Researcher: How does a binder grip a surface where acidic side chains lie among aromatic and aliphatic ones? Here an 88-residue minibinder faces UPF0275 protein PM0505 from Pasteurella multocida.

Target: MKVLFSYGTYNNRPYKACGVYESDNRENDGVITDYLSTIPDSYADNGFKVLAAVKDPTITREWIDSQAFEALIEHDQIKVGFYLLDDMEEEDIPDDVDERDTDPRFIPRKEFAYLLEKWLDFYHRPITDMNYQEIIDTKDAY

Starting binder: GEKFKEILENIDLDKAAEIIKEFKEEKGIKDVFNISKLSEENIKQLYNKIAEKMGLPKFESFHAQKLFLKKVFSKIYKFKPLFRIFFQ

Structure prediction before any mutation:
């Protein structure tokens, strides 16, 4: 997938944005960029701790949840979801909820490590040009 | 009927963020508003505070309440970076 890092403004104040630029499966990848958006705030160590866990080959299964998103290291893939269903019946979910909010997304672990590392670097960088853009192709992880 | 998507599309995020800040202060929560780490009781109380103060239709299911809060938090994090410091 291709991901766009950029800056935006809200109420005349800058923010750092991460979104899907181009993807083989566009319907699924928006959850991954939303997860990235919630990881690196004042918990810079939490973002780098997550990166360290993803890069550690001895970790085969570990939950790496963000403040709003659920994520699981699962061997050579990362499972990402907004609200992952366990044994919950469909009746407990409002019928007008977007199915993307309950469906899992998967990304190869090596691609996720590359993407997360690039995002954390961008996120912690001082803003010097509001028009700066960076496109990350997760296939460059190989 | 539940109008989950319509409520979320029309919600005043500034007011929701103020209510969440007030709740954090009232509970003495010094750290992160990770919904996954809040107790079920705190989730229900926060949901009810938002729904009541904003005059929203109430969902009865706990999973709907939690999903609603996660959507609100996600929207605030994505589009209101100034409020992130109050939820950390």
């Amino acid at each position: 997938m291709k991901v766009l890092f950029s800056y935006g403004t809200y109420n005349n104040r800058p923010y750092k944005a991460c979104g899907v630029y181009e993807s083989d499966n566009r319907e699924n990848d928006g959850v991954i960029t939303d997860y990235l958006s919630t990881i690196p705030d004042s918990y810079a160590d939490n973002g780098f701790k997550v990166l360290a866990a993803v890069k550690d080959p001895t970790i085969t299964r570990e939950w790496i949840d963000s403040q709003a998103f659920e994520a699981l290291i699962e061997h050579d893939q990362i499972k990402v979801g907004f609200y992952l269903l366990d044994d919950m019946e469909e009746e407990d979910i409002p019928d007008d909820v977007d199915e993307r909010d309950t469906d899992p997304r998967f990304i190869p672990r090596k691609e996720f490590a590359y993407l997360l590392e690039k995002w954390l670097d961008f996120y912690h960088r001082p803003i010097t040009d509001m028009n700066y853009q960076e496109i990350i192709d997760t296939k460059d992880a190989y | 009927g539940e109008k989950f998507k319509e409520i979320l599309e029309n919600i005043d995020l500034d007011k929701a963020a103020e209510i969440i800040k007030e709740f954090k202060e009232e509970k003495g929560i010094k750290d992160v508003f990770n919904i996954s780490k809040l107790s079920e009781e705190n989730i229900k109380q926060l949901y009810n505070k938002i729904a009541e103060k904003m005059g929203l239709p109430k969902f009865e299911s706990f999973h709907a309440q939690k999903l609603f809060l996660k959507k609100v938090f996600s929207k605030i994090y994505k589009f209101k970076p100034l409020f992130r410091i109050f939820f950390q």

Modeller: All structures and binding effects here are computed predictions, not laboratory measurements. Swaps are always in the binder, and the residues they touch are the target's.

Researcher: Binder L67 rests against target F82, Y83 and V97, while F87 grazes Q67. How does L67V/F87N change affinity?

Modeller: It lowers predicted affinity, leaving no reliable pose. Valine may be too short for that patch, though either swap could be responsible. The starting design remains the current lead.

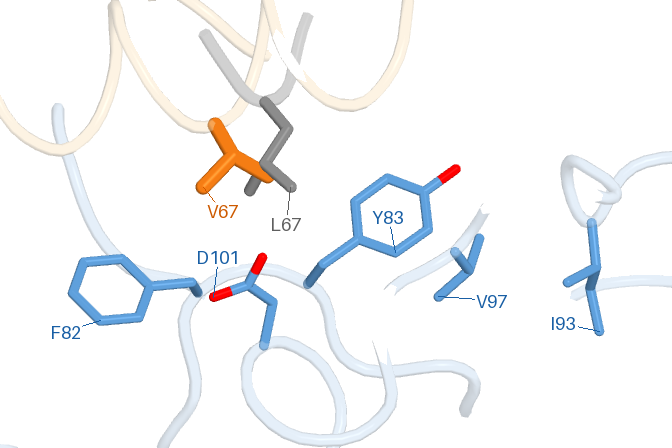
L67V beside target F82, Y83 and V97, with the old side chain gray, the new one orange and target residues blue. The close-ups each come from a single predicted structure, whose polar contacts are dashed; the text counts only contacts that most of the models share.

Researcher: S74 touches target F82; Y77 touches T38 and hydrogen-bonds to Q67. Is binding impaired by S74F/Y77R?

Modeller: Yes, in the prediction, and no dependable pose emerges. Arginine may be a poor substitute for the ring at 77.

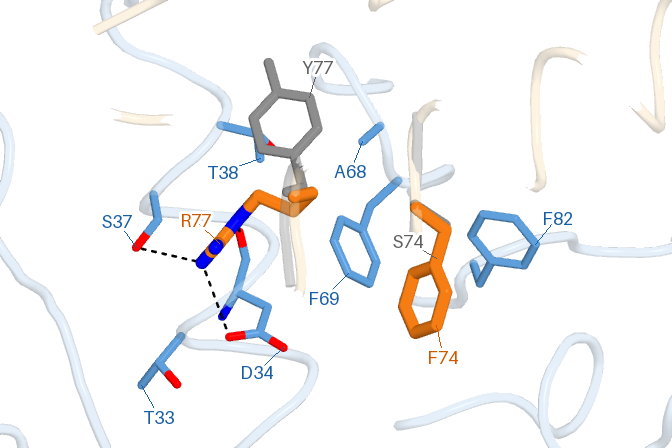
S74F/Y77R near target T38 and F82, with the old binder overlaid on the new pose.

Researcher: V32 meets target Y43 and Q67, Y77 meets T38 and Q67, and K80 hydrogen-bonds to Y10. Which way does affinity move with V32I/Y77F/K80V?

Modeller: Downward, as modelled. The pose is uncertain, though losing two hydrogen-bonding groups could contribute.

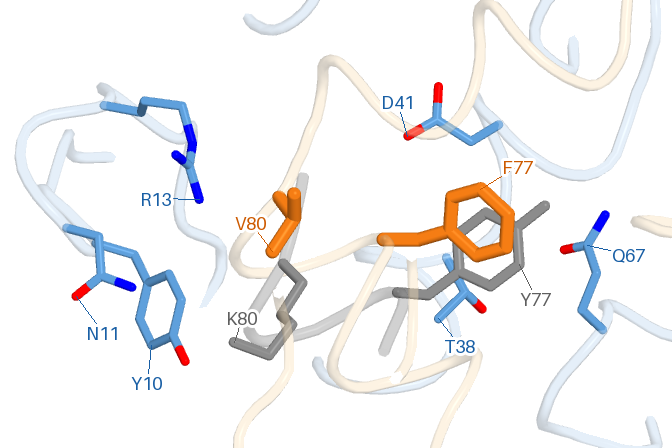
Y77F/K80V near target Y10, T38 and Q67.

Researcher: What does M54L/K80P do? M54 has no steady partner, and K80 has that bond to target Y10.

Modeller: Predicted affinity is about unchanged, so the starting design stays. The pose shifts and proline lies against target Y10 and Y15, perhaps offsetting the lost bond.

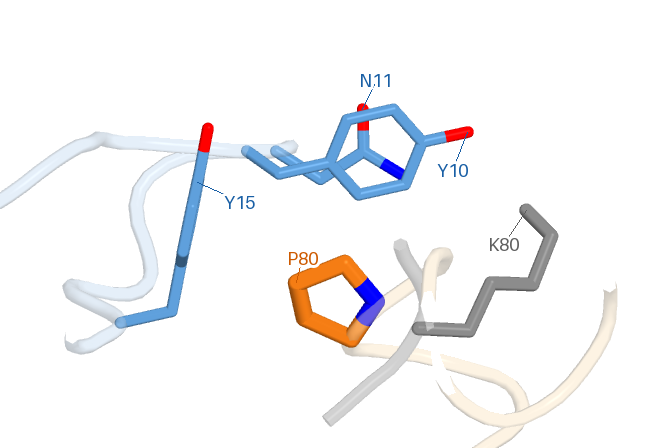
K80P beside target Y10 and Y15.

Researcher: A51 has no steady contact, and L67 sits on target F82, Y83 and V97. Does A51N/L67Y impair binding?

Modeller: Not at all; predicted binding is greatly enhanced, and this becomes the current lead. Y67 keeps those partners and hydrogen-bonds to target D101 and the D98 backbone. With N51 making no steady contact, the likelier cause is tyrosine bridging a hydrophobic patch and its polar rim.

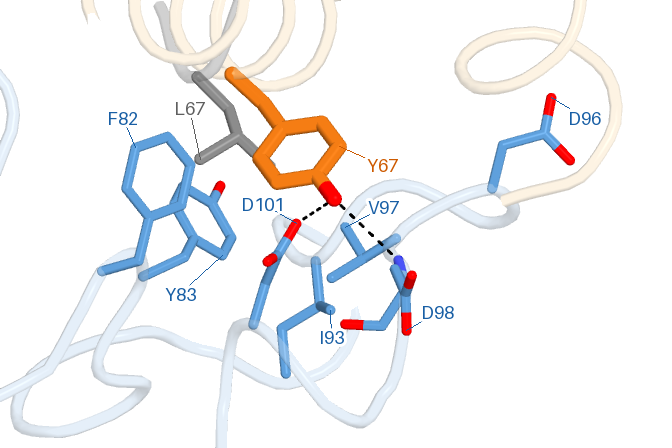
L67Y among target F82, Y83, V97, D98 and D101.

Researcher: F33's backbone bonds to target Q67, Y77 touches T38 and Q67, and R84 grazes K16 and D41. Where does F33M/Y77F/R84K take affinity?

Modeller: Downward, by prediction. F77 keeps its partners and K84 forms a salt bridge with target D41, but M33 only brushes Q67. Weakened loop contacts may outweigh the new charge pair.

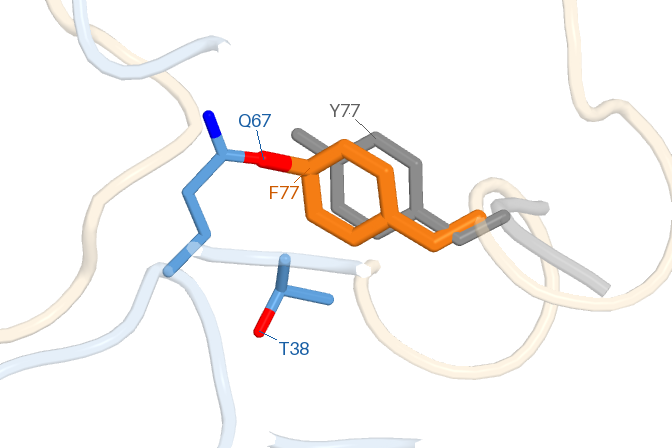
Y77F beside target T38 and Q67.

Researcher: Y77 still touches target T38 and Q67, and F79 skims Y10. How does Y77F/F79E change affinity?

Modeller: Predicted affinity holds, as does the current lead. F77 rests on target S37 and T38, and E79 skims Y10. The hydroxyl at 77 seems dispensable.

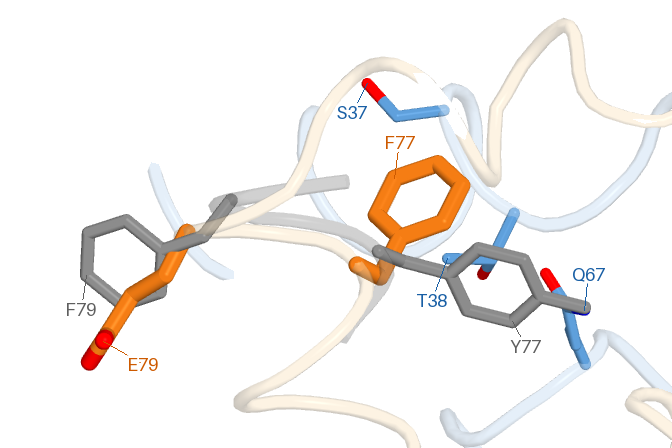
Y77F/F79E with target S37, T38 and Q67.

Researcher: K3 grazes target D96, and L82 leans on Y10. Is binding impaired by K3N/L82N?

Modeller: Probably, though the prediction leaves doubt. N3 still grazes D96, N82 meets target R13 instead, and binder G1 loses its backbone bond to D96. These shifts offer no clear explanation.

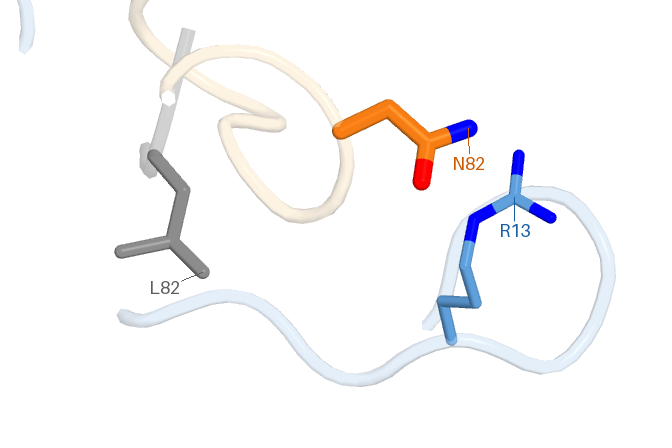
L82N near target R13, with the old binder overlaid on the new pose.

Researcher: I35 brushes target Q67 and A68, while H63 nestles against M88, D92 and P94. Which way does I35F/H63M move affinity?

Modeller: Sharply downward in the model, with no trustworthy pose. Phenylalanine might crowd the loop, or methionine might fit less well than histidine's flat ring.

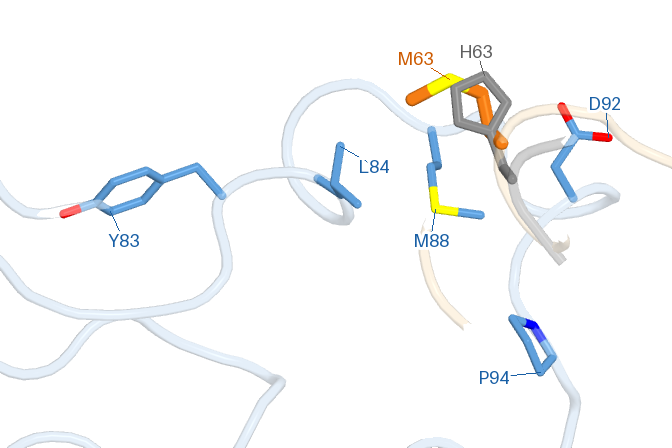
H63M near target M88, D92 and P94.

Researcher: V32 contacts target S42 and Y43, A64 contacts P94, and S74 contacts F69 and F82. What does V32K/A64I/S74F do?

Modeller: It lowers expected affinity. K32 hydrogen-bonds to target N46 and the P40 and Y43 backbones, and I64 and F74 reach more partners. However, binder G1 and F4 lose contacts with target D96, so local gains may cost fit elsewhere.

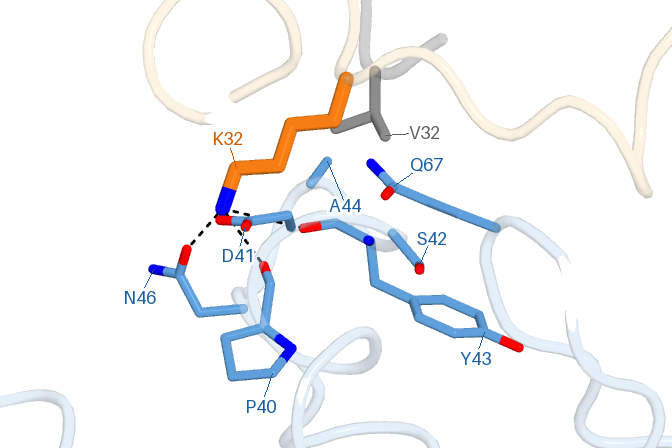
V32K among target P40, Y43 and N46.

Researcher: L82 leans on target Y10, and I85 scarcely reaches R13. Does L82Q/I85W impair binding?

Modeller: No, predicted binding is slightly enhanced, making this the current lead. Q82 keeps Y10, and W85 lies against R13, plausibly because a broad ring suits arginine's flat, charged end.

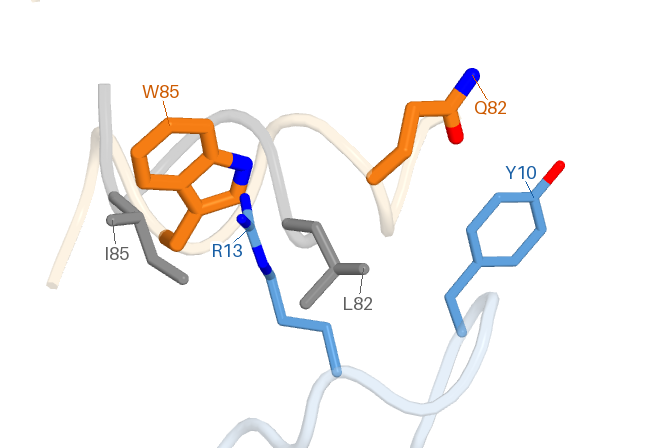
L82Q/I85W beside target Y10 and R13, with the old binder overlaid on the new pose.

Researcher: F4 covers target P94 and D96, and R84 now touches Y15. Where does affinity go with F4Q/R84L?

Modeller: It stays about put in the prediction. Q4 hydrogen-bonds to D96, while L84 grazes target S37 and Q67. Polar contacts may compensate for lost packing.

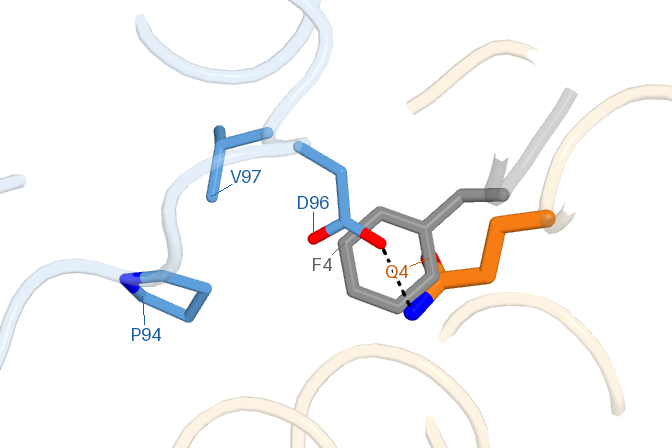
F4Q near target P94 and D96.

Researcher: From the same current lead, with the same contacts, how does F4N/R84I change affinity?

Modeller: Predicted affinity is about the same, so neither step is kept. N4 bonds to target D96 and I84 brushes S37. Both positions appear tolerant.

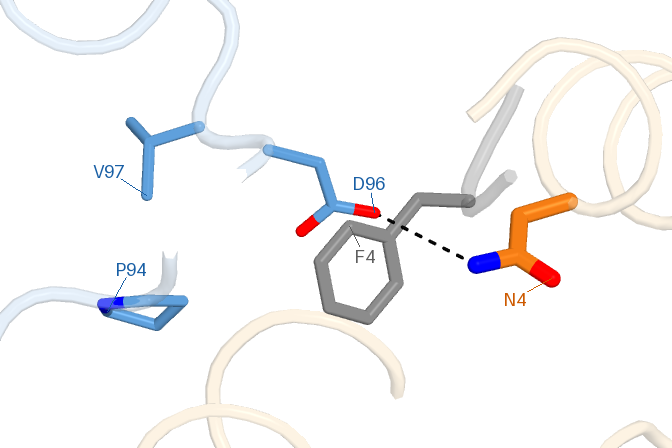
F4N near target P94 and D96.

Researcher: G1 pairs backbones with target D96, and Y77 rests on S37 and T38, hydrogen-bonding to S37. Is binding impaired by G1Y/Y77K?

Modeller: Yes, severely, as computed. The pose shifts, Y1 has no steady partner, and K77 retains only T38. As with arginine, losing the ring may matter, but so may the lost backbone bond.

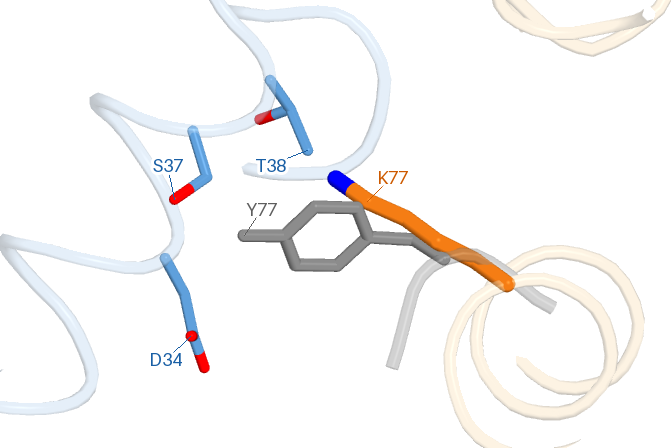
Y77K near target D34, S37 and T38.

Researcher: S74 touches target F82, Y77 touches S37 and T38, and Q82 touches Y10. Which way does S74F/Y77F/Q82N move affinity?

Modeller: Upward, by prediction, and it becomes the current lead. F74 spans target D34, T38, F69 and F82, while F77 and N82 keep those positions' partners. F74 plausibly fills space that serine leaves open. It also appears in two losing steps, so any benefit seems to depend on the accompanying swaps.

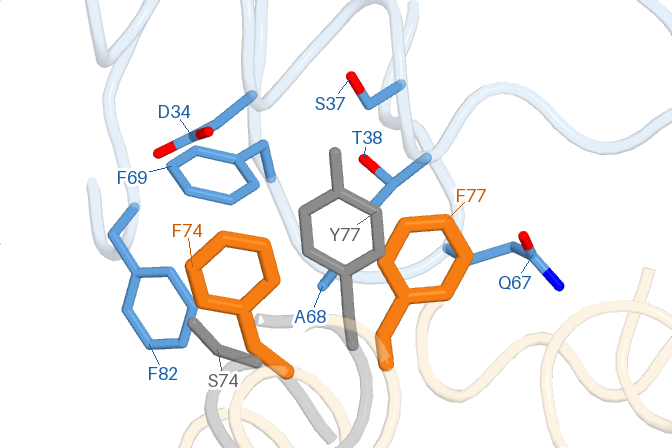
S74F/Y77F among target D34, S37, T38, F69 and F82.

Researcher: I35 grazes target Q67, F79 has no steady partner, and K80 skims Y10. How does I35V/F79E/K80I change affinity?

Modeller: It greatly lowers modelled affinity. V35 still grazes Q67, E79 brushes Y10, and I80 presses against it. Binder N34 and S36 lose hydrogen bonds, but the contacts don't explain so large a drop.

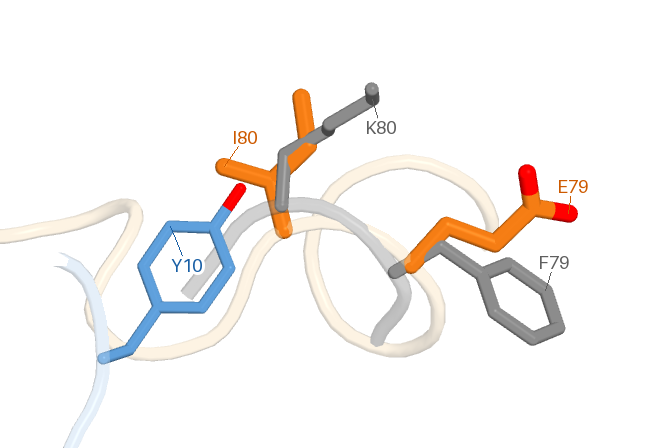
F79E/K80I beside target Y10.

Researcher: I35 grazes target Q67, K58 has no steady contact, and W85 lies on R13. Does I35V/K58S/W85D impair binding?

Modeller: Yes, predicted binding suffers. V35's backbone bonds to Q67, but neither S58 nor D85 holds the target. Aspartate may be too short to replace the ring, though I35V could also contribute.

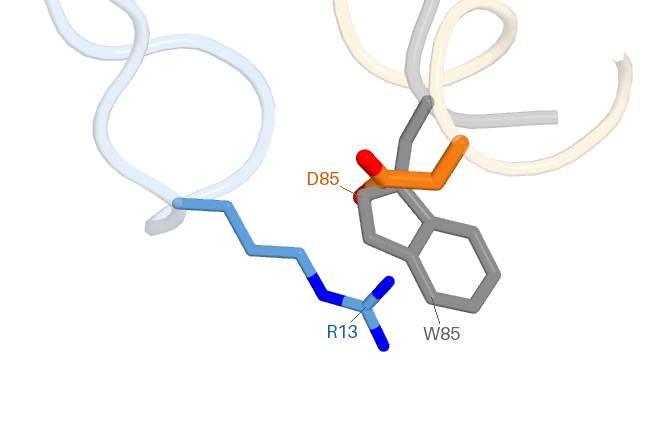
W85D near target R13.

Researcher: Which design is best overall?

Modeller: The one carrying A51N/L67Y/S74F/Y77F/L82N/I85W, with a confidently modelled interface and far better predicted binding than the start.

Final binder: GEKFKEILENIDLDKAAEIIKEFKEEKGIKDVFNISKLSEENIKQLYNKINEKMGLPKFESFHAQKYFLKKVFFKIFKFKPNFRWFFQ

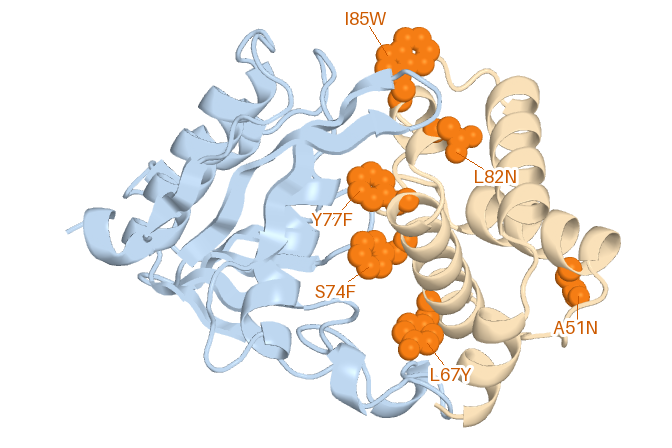
The final complex, with the target pale blue, the binder pale orange and side chains that differ from the start as orange spheres.

Researcher: What does this target want from a binder?

Modeller: The predictions favor an aromatic helix face: tyrosine at 67, packing on target F82 and bonding to D101; phenylalanine at 74 against target F69 and F82; and a ring at 77 over target S37 and T38. Alongside, binder K70 and K71 pair with target E70 and D101, and H63 meets M88. Tryptophan at 85 may add a little against target R13. Binder positions 4 and 84 tolerate some variety.

The predictions disfavor designs with valine at 67, a positive charge at 77, aspartate at 85, or the swaps tried at 32, 33, 35 and 63. Every step combines swaps, so each single-position preference remains an inference.